# A minibinder at the leucine loop of a fungal cupredoxin

A leucine, followed by a second leucine and a proline, gives one loop of this Pleosporales cupredoxin a distinctly greasy character. Neighboring loops add phenylalanines and asparagines to the site, which is approached here by a helical minibinder of 81 residues.

Target: MFSSTLVALAALPLAFAQYYPQANATSTYAPSASGTAAPAVQTVTVGLGGLIFTPDTIHAKAGEKIAFEFYPKNHSVVQADFDNPCNPSDNAIFSGFFPTTAPGPNEKTFEITVKDDKPIWLYCAALLPSPHCAQGMVAVINPP

Starting binder: QKKKKKSSKLVAKMLKLAFERMVERYPAAADQFRNIVDNSKSEDAILNRFAHYFPDPNEFKNAIRSGDEEALEELIDELPQ

All structures and outcomes are computed, and none has been tested by experiment. Each design edits the baseline, the best binder so far.

Initially, binder Tyr26, Ala29, Phe33 and Tyr53 surround target Leu127, and Gln32 rests on target Pro131. Binder Arg49 and His52 meet target Pro88, while His52 and Pro57 touch target Phe94.

## Ser29, Leu36 and Leu49

Serine in place of Ala29, with leucine in place of both Ile36 and Arg49, has a strongly unfavorable predicted effect on binding. No reliable pose emerges. Ala29 and Arg49 had rested on target Leu127 and Pro88, and Ile36 had grazed target Asn87; any of the edits could be responsible.

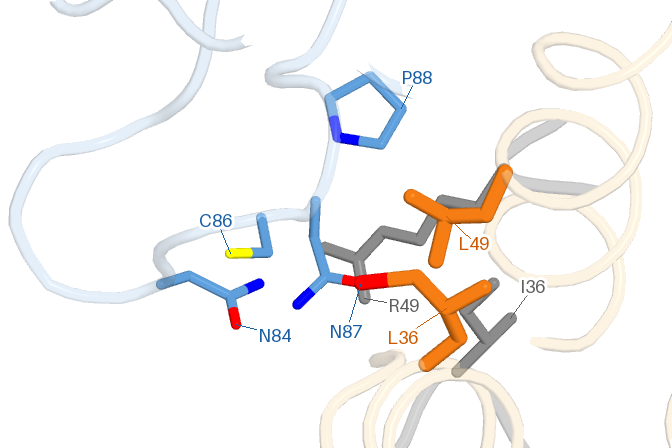
Leu49 and Leu36 near target Asn87 and Pro88, with old side chains gray, new ones orange and target residues blue. In every panel, a dashed line is a polar contact in that particular model; the text goes by what most predictions agree on, which may be fewer bonds.

## Asn26, Glu32 and Arg56

Asparagine in place of Tyr26, glutamate in place of Gln32 and arginine in place of Asp56 sharply reduce predicted affinity, leaving the pose uncertain. Removing the ring from target Leu127 and Leu128 may be costly, as may putting charge against target Pro131. Asp56 had no steady partner.

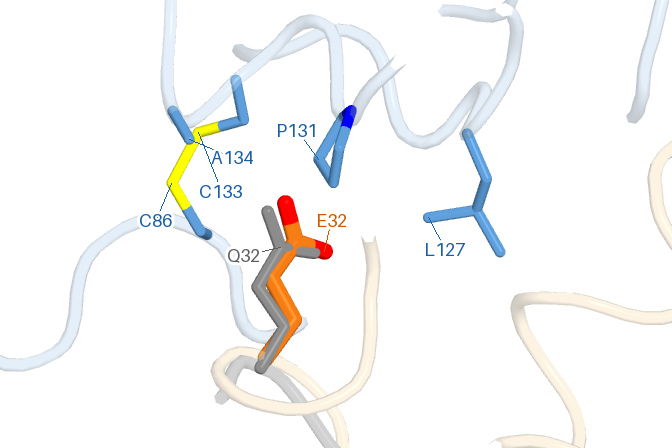
Glu32 overlaid on the baseline pose near target Pro131.

## Ile32, Ser39 and Tyr65

With isoleucine in place of Gln32, serine in place of Asn39 and tyrosine in place of Arg65, the binder is expected to bind more avidly. Ile32 adds target Cys86 to the Pro131 contact, a sensible nonpolar match. Ser39, at a previously idle position, hydrogen-bonds to target Asn84 and Asn87, while Tyr65 makes no steady contact.

Binder Asn35 now also bonds to target Asn84, and Arg49 gains a hydrogen bond to the target's Pro88 backbone and a salt bridge to its Asp90. All three edits enter the baseline.

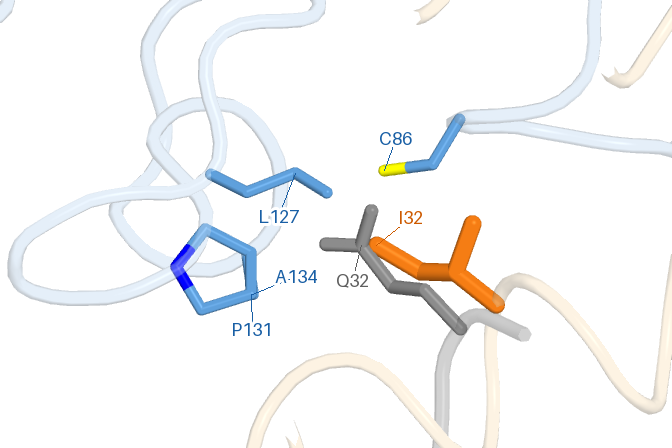
Ile32 beside target Cys86 and Pro131.

## Trp29, His53 and Leu81

For tryptophan in place of Ala29, histidine in place of Tyr53 and leucine in place of Gln81, the computed effect is very unfavorable. No dependable pose remains. Tryptophan may crowd target Leu127, but the edits also disturb Tyr53's hydrogen bonds to target Cys86 and Tyr123 and Gln81's contact with target Leu128.

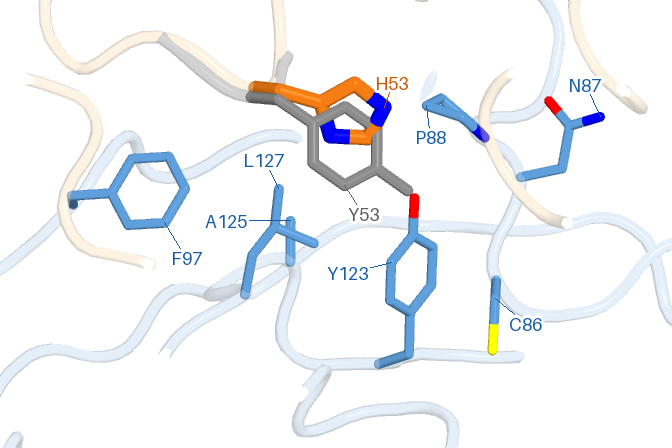
His53 overlaid on the baseline pose near target Cys86, Tyr123 and Leu127.

## Leu39 and Leu49

Leucine in place of both Ser39 and Arg49 greatly lowers predicted affinity, and the complex cannot be placed with confidence. Leucine side chains cannot form hydrogen bonds or salt bridges, so the likely cost is the polar network with target Asn84, Asn87, Pro88 and Asp90.

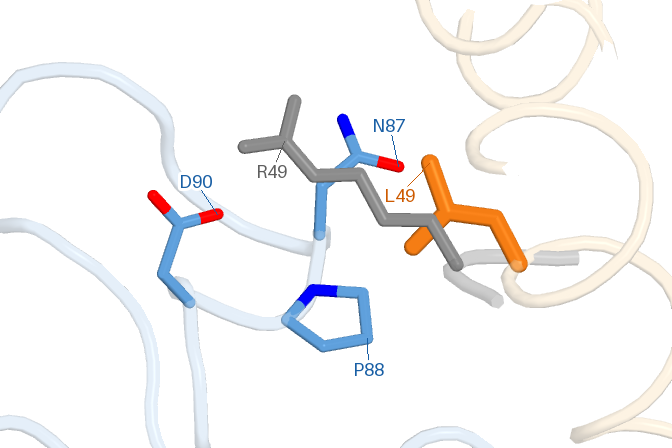
Leu49 near target Asn87, Pro88 and Asp90.

## Phe29 and Val80

The design with phenylalanine in place of Ala29 and valine in place of Pro80 is expected to bind far less avidly. Its pose is unresolved. A ring may not fit where alanine met target Leu127, and valine lacks the rigidity of the proline that lay against target Phe97.

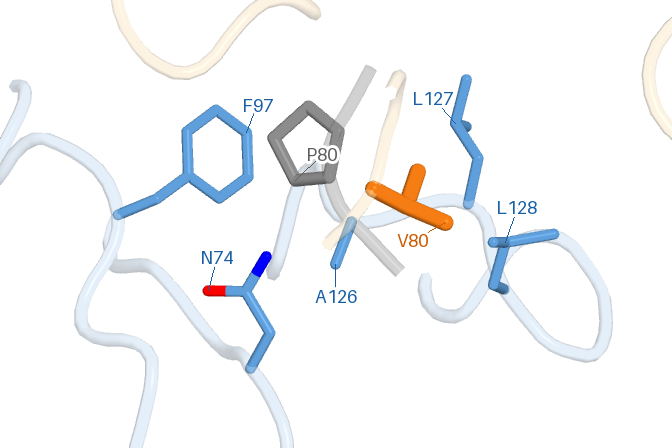
Val80 near target Phe97 and Leu128.

## Met29 and Glu81

Methionine in place of Ala29 and glutamate in place of Gln81 have a markedly unfavorable predicted effect. Met29 reaches target Pro131 as well as Leu127, and Glu81 adds a salt bridge to target Lys73. However, binder Ile32 leaves Pro131 and Ser39 loses both hydrogen bonds, suggesting that the longer side chain at 29 displaces their shared helix.

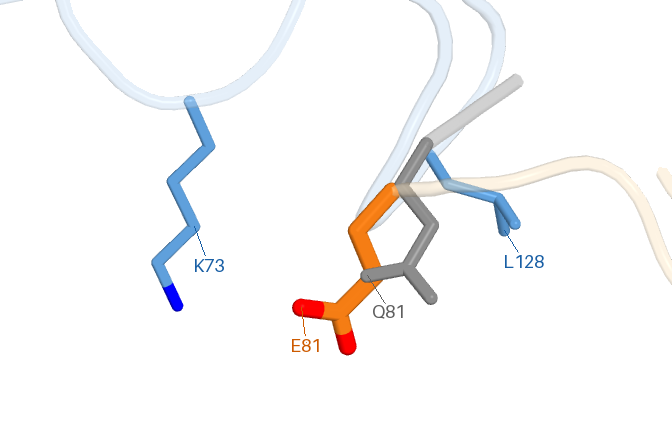
Glu81 beside target Lys73 and Leu128.

## Thr45, Leu53 and Glu58

Threonine in place of Ala45, leucine in place of Tyr53 and glutamate in place of Asn58 are roughly neutral for predicted affinity, so the baseline stays. Positions 45 and 58 have no steady partners. Leu53 keeps only the contact with target Leu127, and Arg49 loses its salt bridge, so tyrosine's wider network appears dispensable.

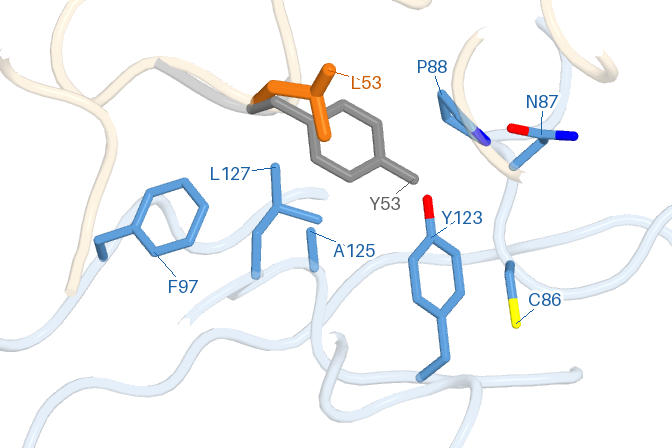
Leu53 near target Tyr123 and Leu127.

## Val28, Tyr36 and Phe81

With valine in place of Ala28, tyrosine in place of Ile36 and phenylalanine in place of Gln81, binding is predicted to be much weaker. Val28 still touches target Pro131, while the new rings extend packing to the target's Asn87 and Pro88 and its Phe97 and Leu127. Yet binder Ile32 and Tyr53 lose target Cys86, and Arg49 loses its salt bridge. The added bulk may spoil the existing fit.

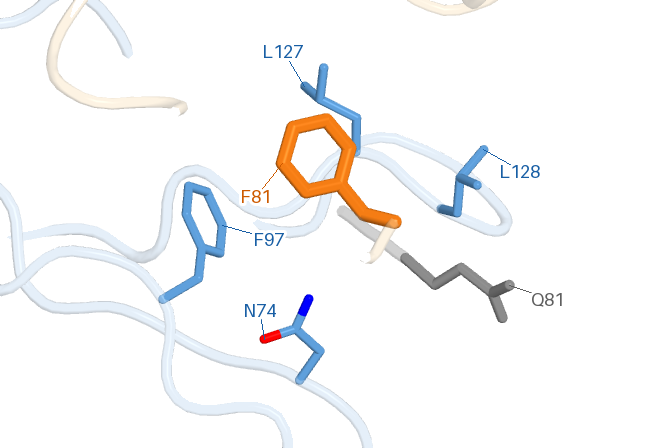
Phe81 among target Phe97, Leu127 and Leu128.

## Leu53 and Asn78

Leucine in place of Tyr53, with asparagine in place of Glu78, has a favorable computed effect, and both edits are kept. Leu53 again touches only target Leu127, binder Ala29 shifts from Leu127 to target Pro131, and position 78 has no steady partner before or after. These contacts do not explain the gain.

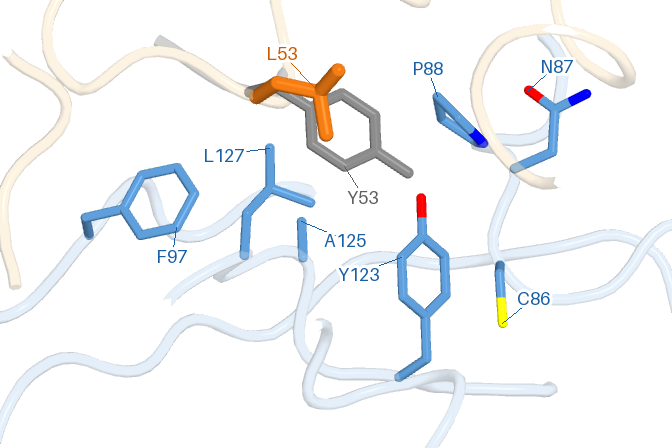
Leu53 near target Ala125 and Leu127.

## Leu29 and Thr79

Leucine in place of Ala29 and threonine in place of Leu79 steeply reduce predicted affinity, with no credible pose. Position 29, now against target Pro131, may again lack room. Threonine also makes position 79 more polar where it had brushed target Leu127 and Leu128.

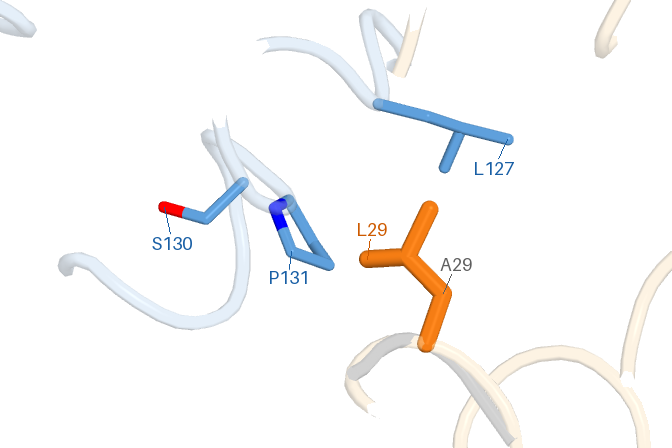
Leu29 overlaid on the baseline pose near target Leu127 and Pro131.

## Thr28 and Leu81

The design with threonine in place of Ala28 and leucine in place of Gln81 is expected to bind much less avidly. It finds no settled pose. Branching at 28 might crowd target Pro131, while Gln81 had only skimmed target Lys73, Asn74 and Leu128; the cause remains unclear.

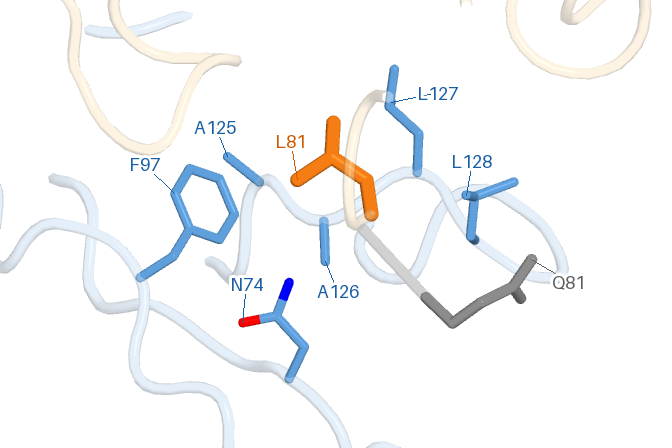
Leu81 overlaid on the baseline pose near target Asn74 and Leu128.

## Val53, Arg55 and Val57

Valine in place of both Leu53 and Pro57, with arginine in place of Pro55, has essentially no predicted effect and is not kept. The valines preserve packing on target Leu127 and Phe94, respectively, suggesting that modest nonpolar side chains suffice. Arg55, like proline, merely grazes target Phe97.

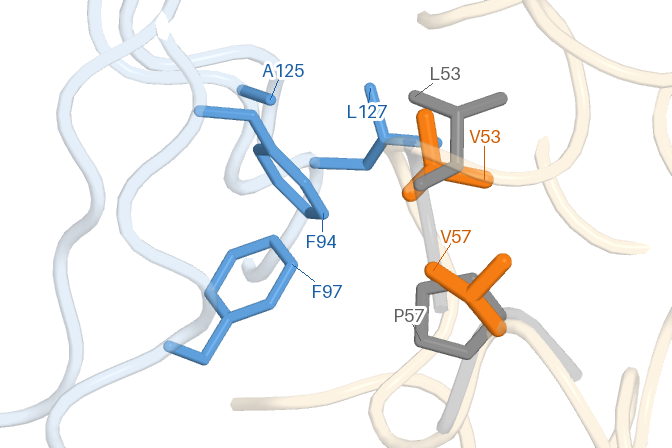
Val53 and Val57 near target Leu127 and Phe94, with the old binder overlaid on the new pose.

## Leu29 and Met49

Leucine in place of Ala29 and methionine in place of Arg49 severely reduce computed affinity and leave the pose in doubt. Possible crowding at target Pro131 coincides with the loss of a side chain able to bond to the target's Pro88 backbone and Asp90.

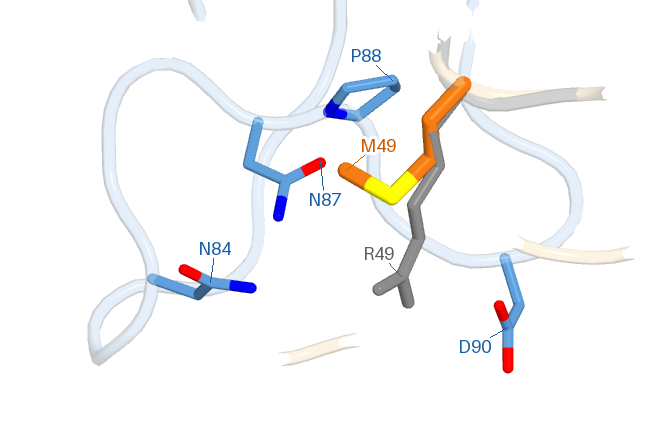
Met49 overlaid on the baseline pose near target Pro88 and Asp90.

## Tyr28, Thr35 and Tyr49

With tyrosine in place of both Ala28 and Arg49, and threonine in place of Asn35, binding is expected to be far weaker. No convincing pose forms. Tyr28 brings bulk toward target Pro131, Thr35 may fall short of target Asn84, and Tyr49 cannot pair ionically with target Asp90.

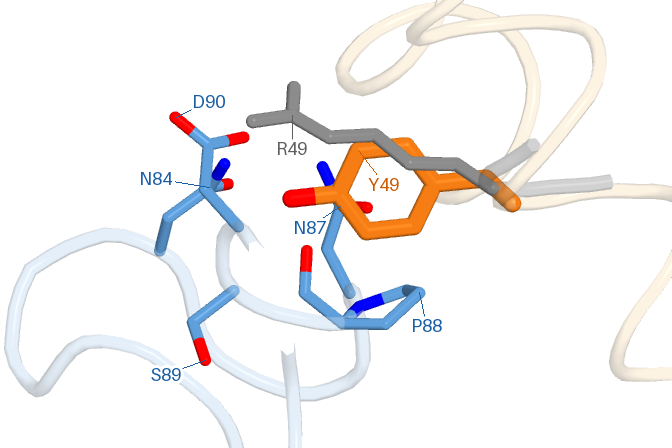
Tyr49 overlaid on the baseline pose near target Pro88 and Asp90.

## Leu33, Lys49 and Gln55

Leucine in place of Phe33, lysine in place of Arg49 and glutamine in place of Pro55 have a favorable predicted effect, and all are carried forward. Leu33 touches target Leu127 more lightly than the ring did. Lys49 gives up the salt bridge but keeps the bond to the target's Pro88 backbone and adds one to its Asn87.

Gln55 turns a glancing contact into hydrogen bonds with target Asn74 and the Phe97 backbone, and lies against target Pro99. Binder Ala29 returns to target Leu127, while Leu79 and Pro80 settle on target Leu128 and Phe97. The new hydrogen bonds plausibly help, though no edit is isolated.

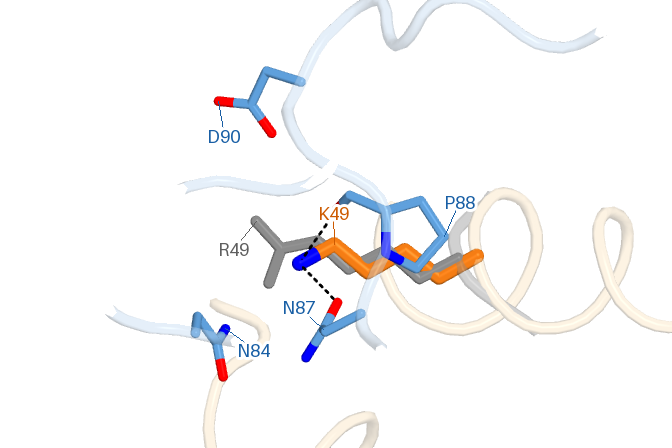
Lys49 near target Asn87, Pro88 and Asp90.

## Asn28, Val53 and Glu81

Asparagine in place of Ala28, valine in place of Leu53 and glutamate in place of Gln81 leave predicted affinity about unchanged, and the baseline stands. Asn28 trades packing on target Ser130 for hydrogen bonds to it and the Pro129 backbone. Val53 and Glu81 retain target Leu127 and Leu128, but Gln55 loses its backbone bond, perhaps offsetting any gain.

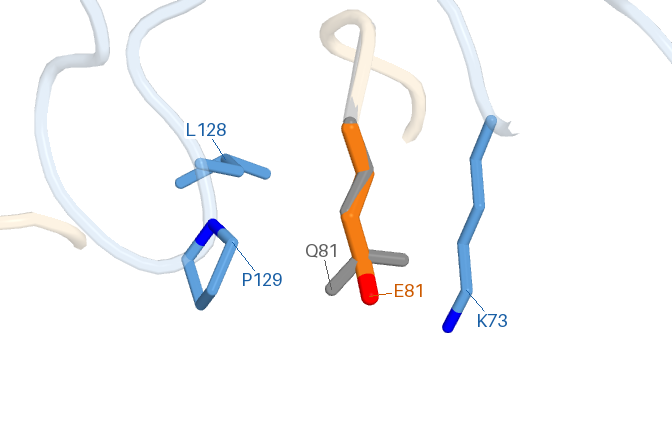
Glu81 near target Lys73 and Leu128.

## What the target asks of a binder

The best design carries Ile32, Leu33, Ser39, Lys49, Leu53, Gln55, Tyr65 and Asn78. Its modelled interface is confident, and its predicted binding is far better than at the start.

Final binder: QKKKKKSSKLVAKMLKLAFERMVERYPAAADILRNIVDSSKSEDAILNKFAHLFQDPNEFKNAIYSGDEEALEELIDNLPQ

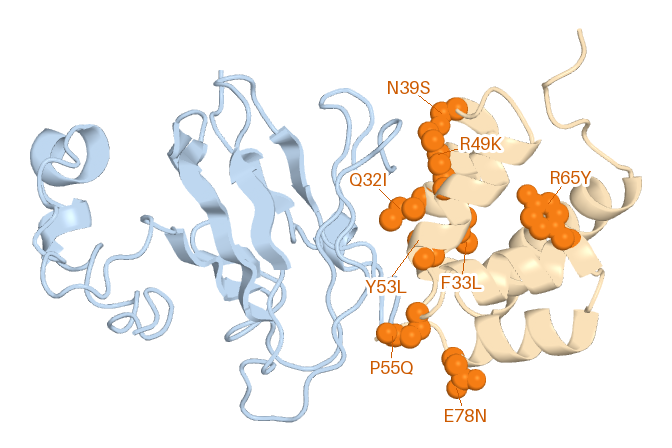
The final complex, with the target pale blue, the binder pale orange and the changed side chains as orange spheres.

The predictions favor compact nonpolar packing around target Leu127: alanine at binder position 29 and leucine or valine at 53. Binder Ile32 covers target Cys86 and Pro131, Tyr26 and the tail at 79 to 81 meet target Leu128 and Phe97, and His52 and Pro57 cover target Phe94.

Around this core, they favor hydrogen-bonding side chains: Asn35 and Ser39 for the target's Asn84 and Asn87 pair, lysine or arginine at 49 for its Pro88 backbone, and Gln55 for its Asn74 and Phe97 backbone. A salt bridge to target Asp90 appears optional.

The choices to avoid are any replacement of binder Ala29, even serine, an uncharged residue at 49, and leucine or phenylalanine at 81. Every design containing one has much weaker predicted binding, although each came with other edits, so individual blame remains an inference.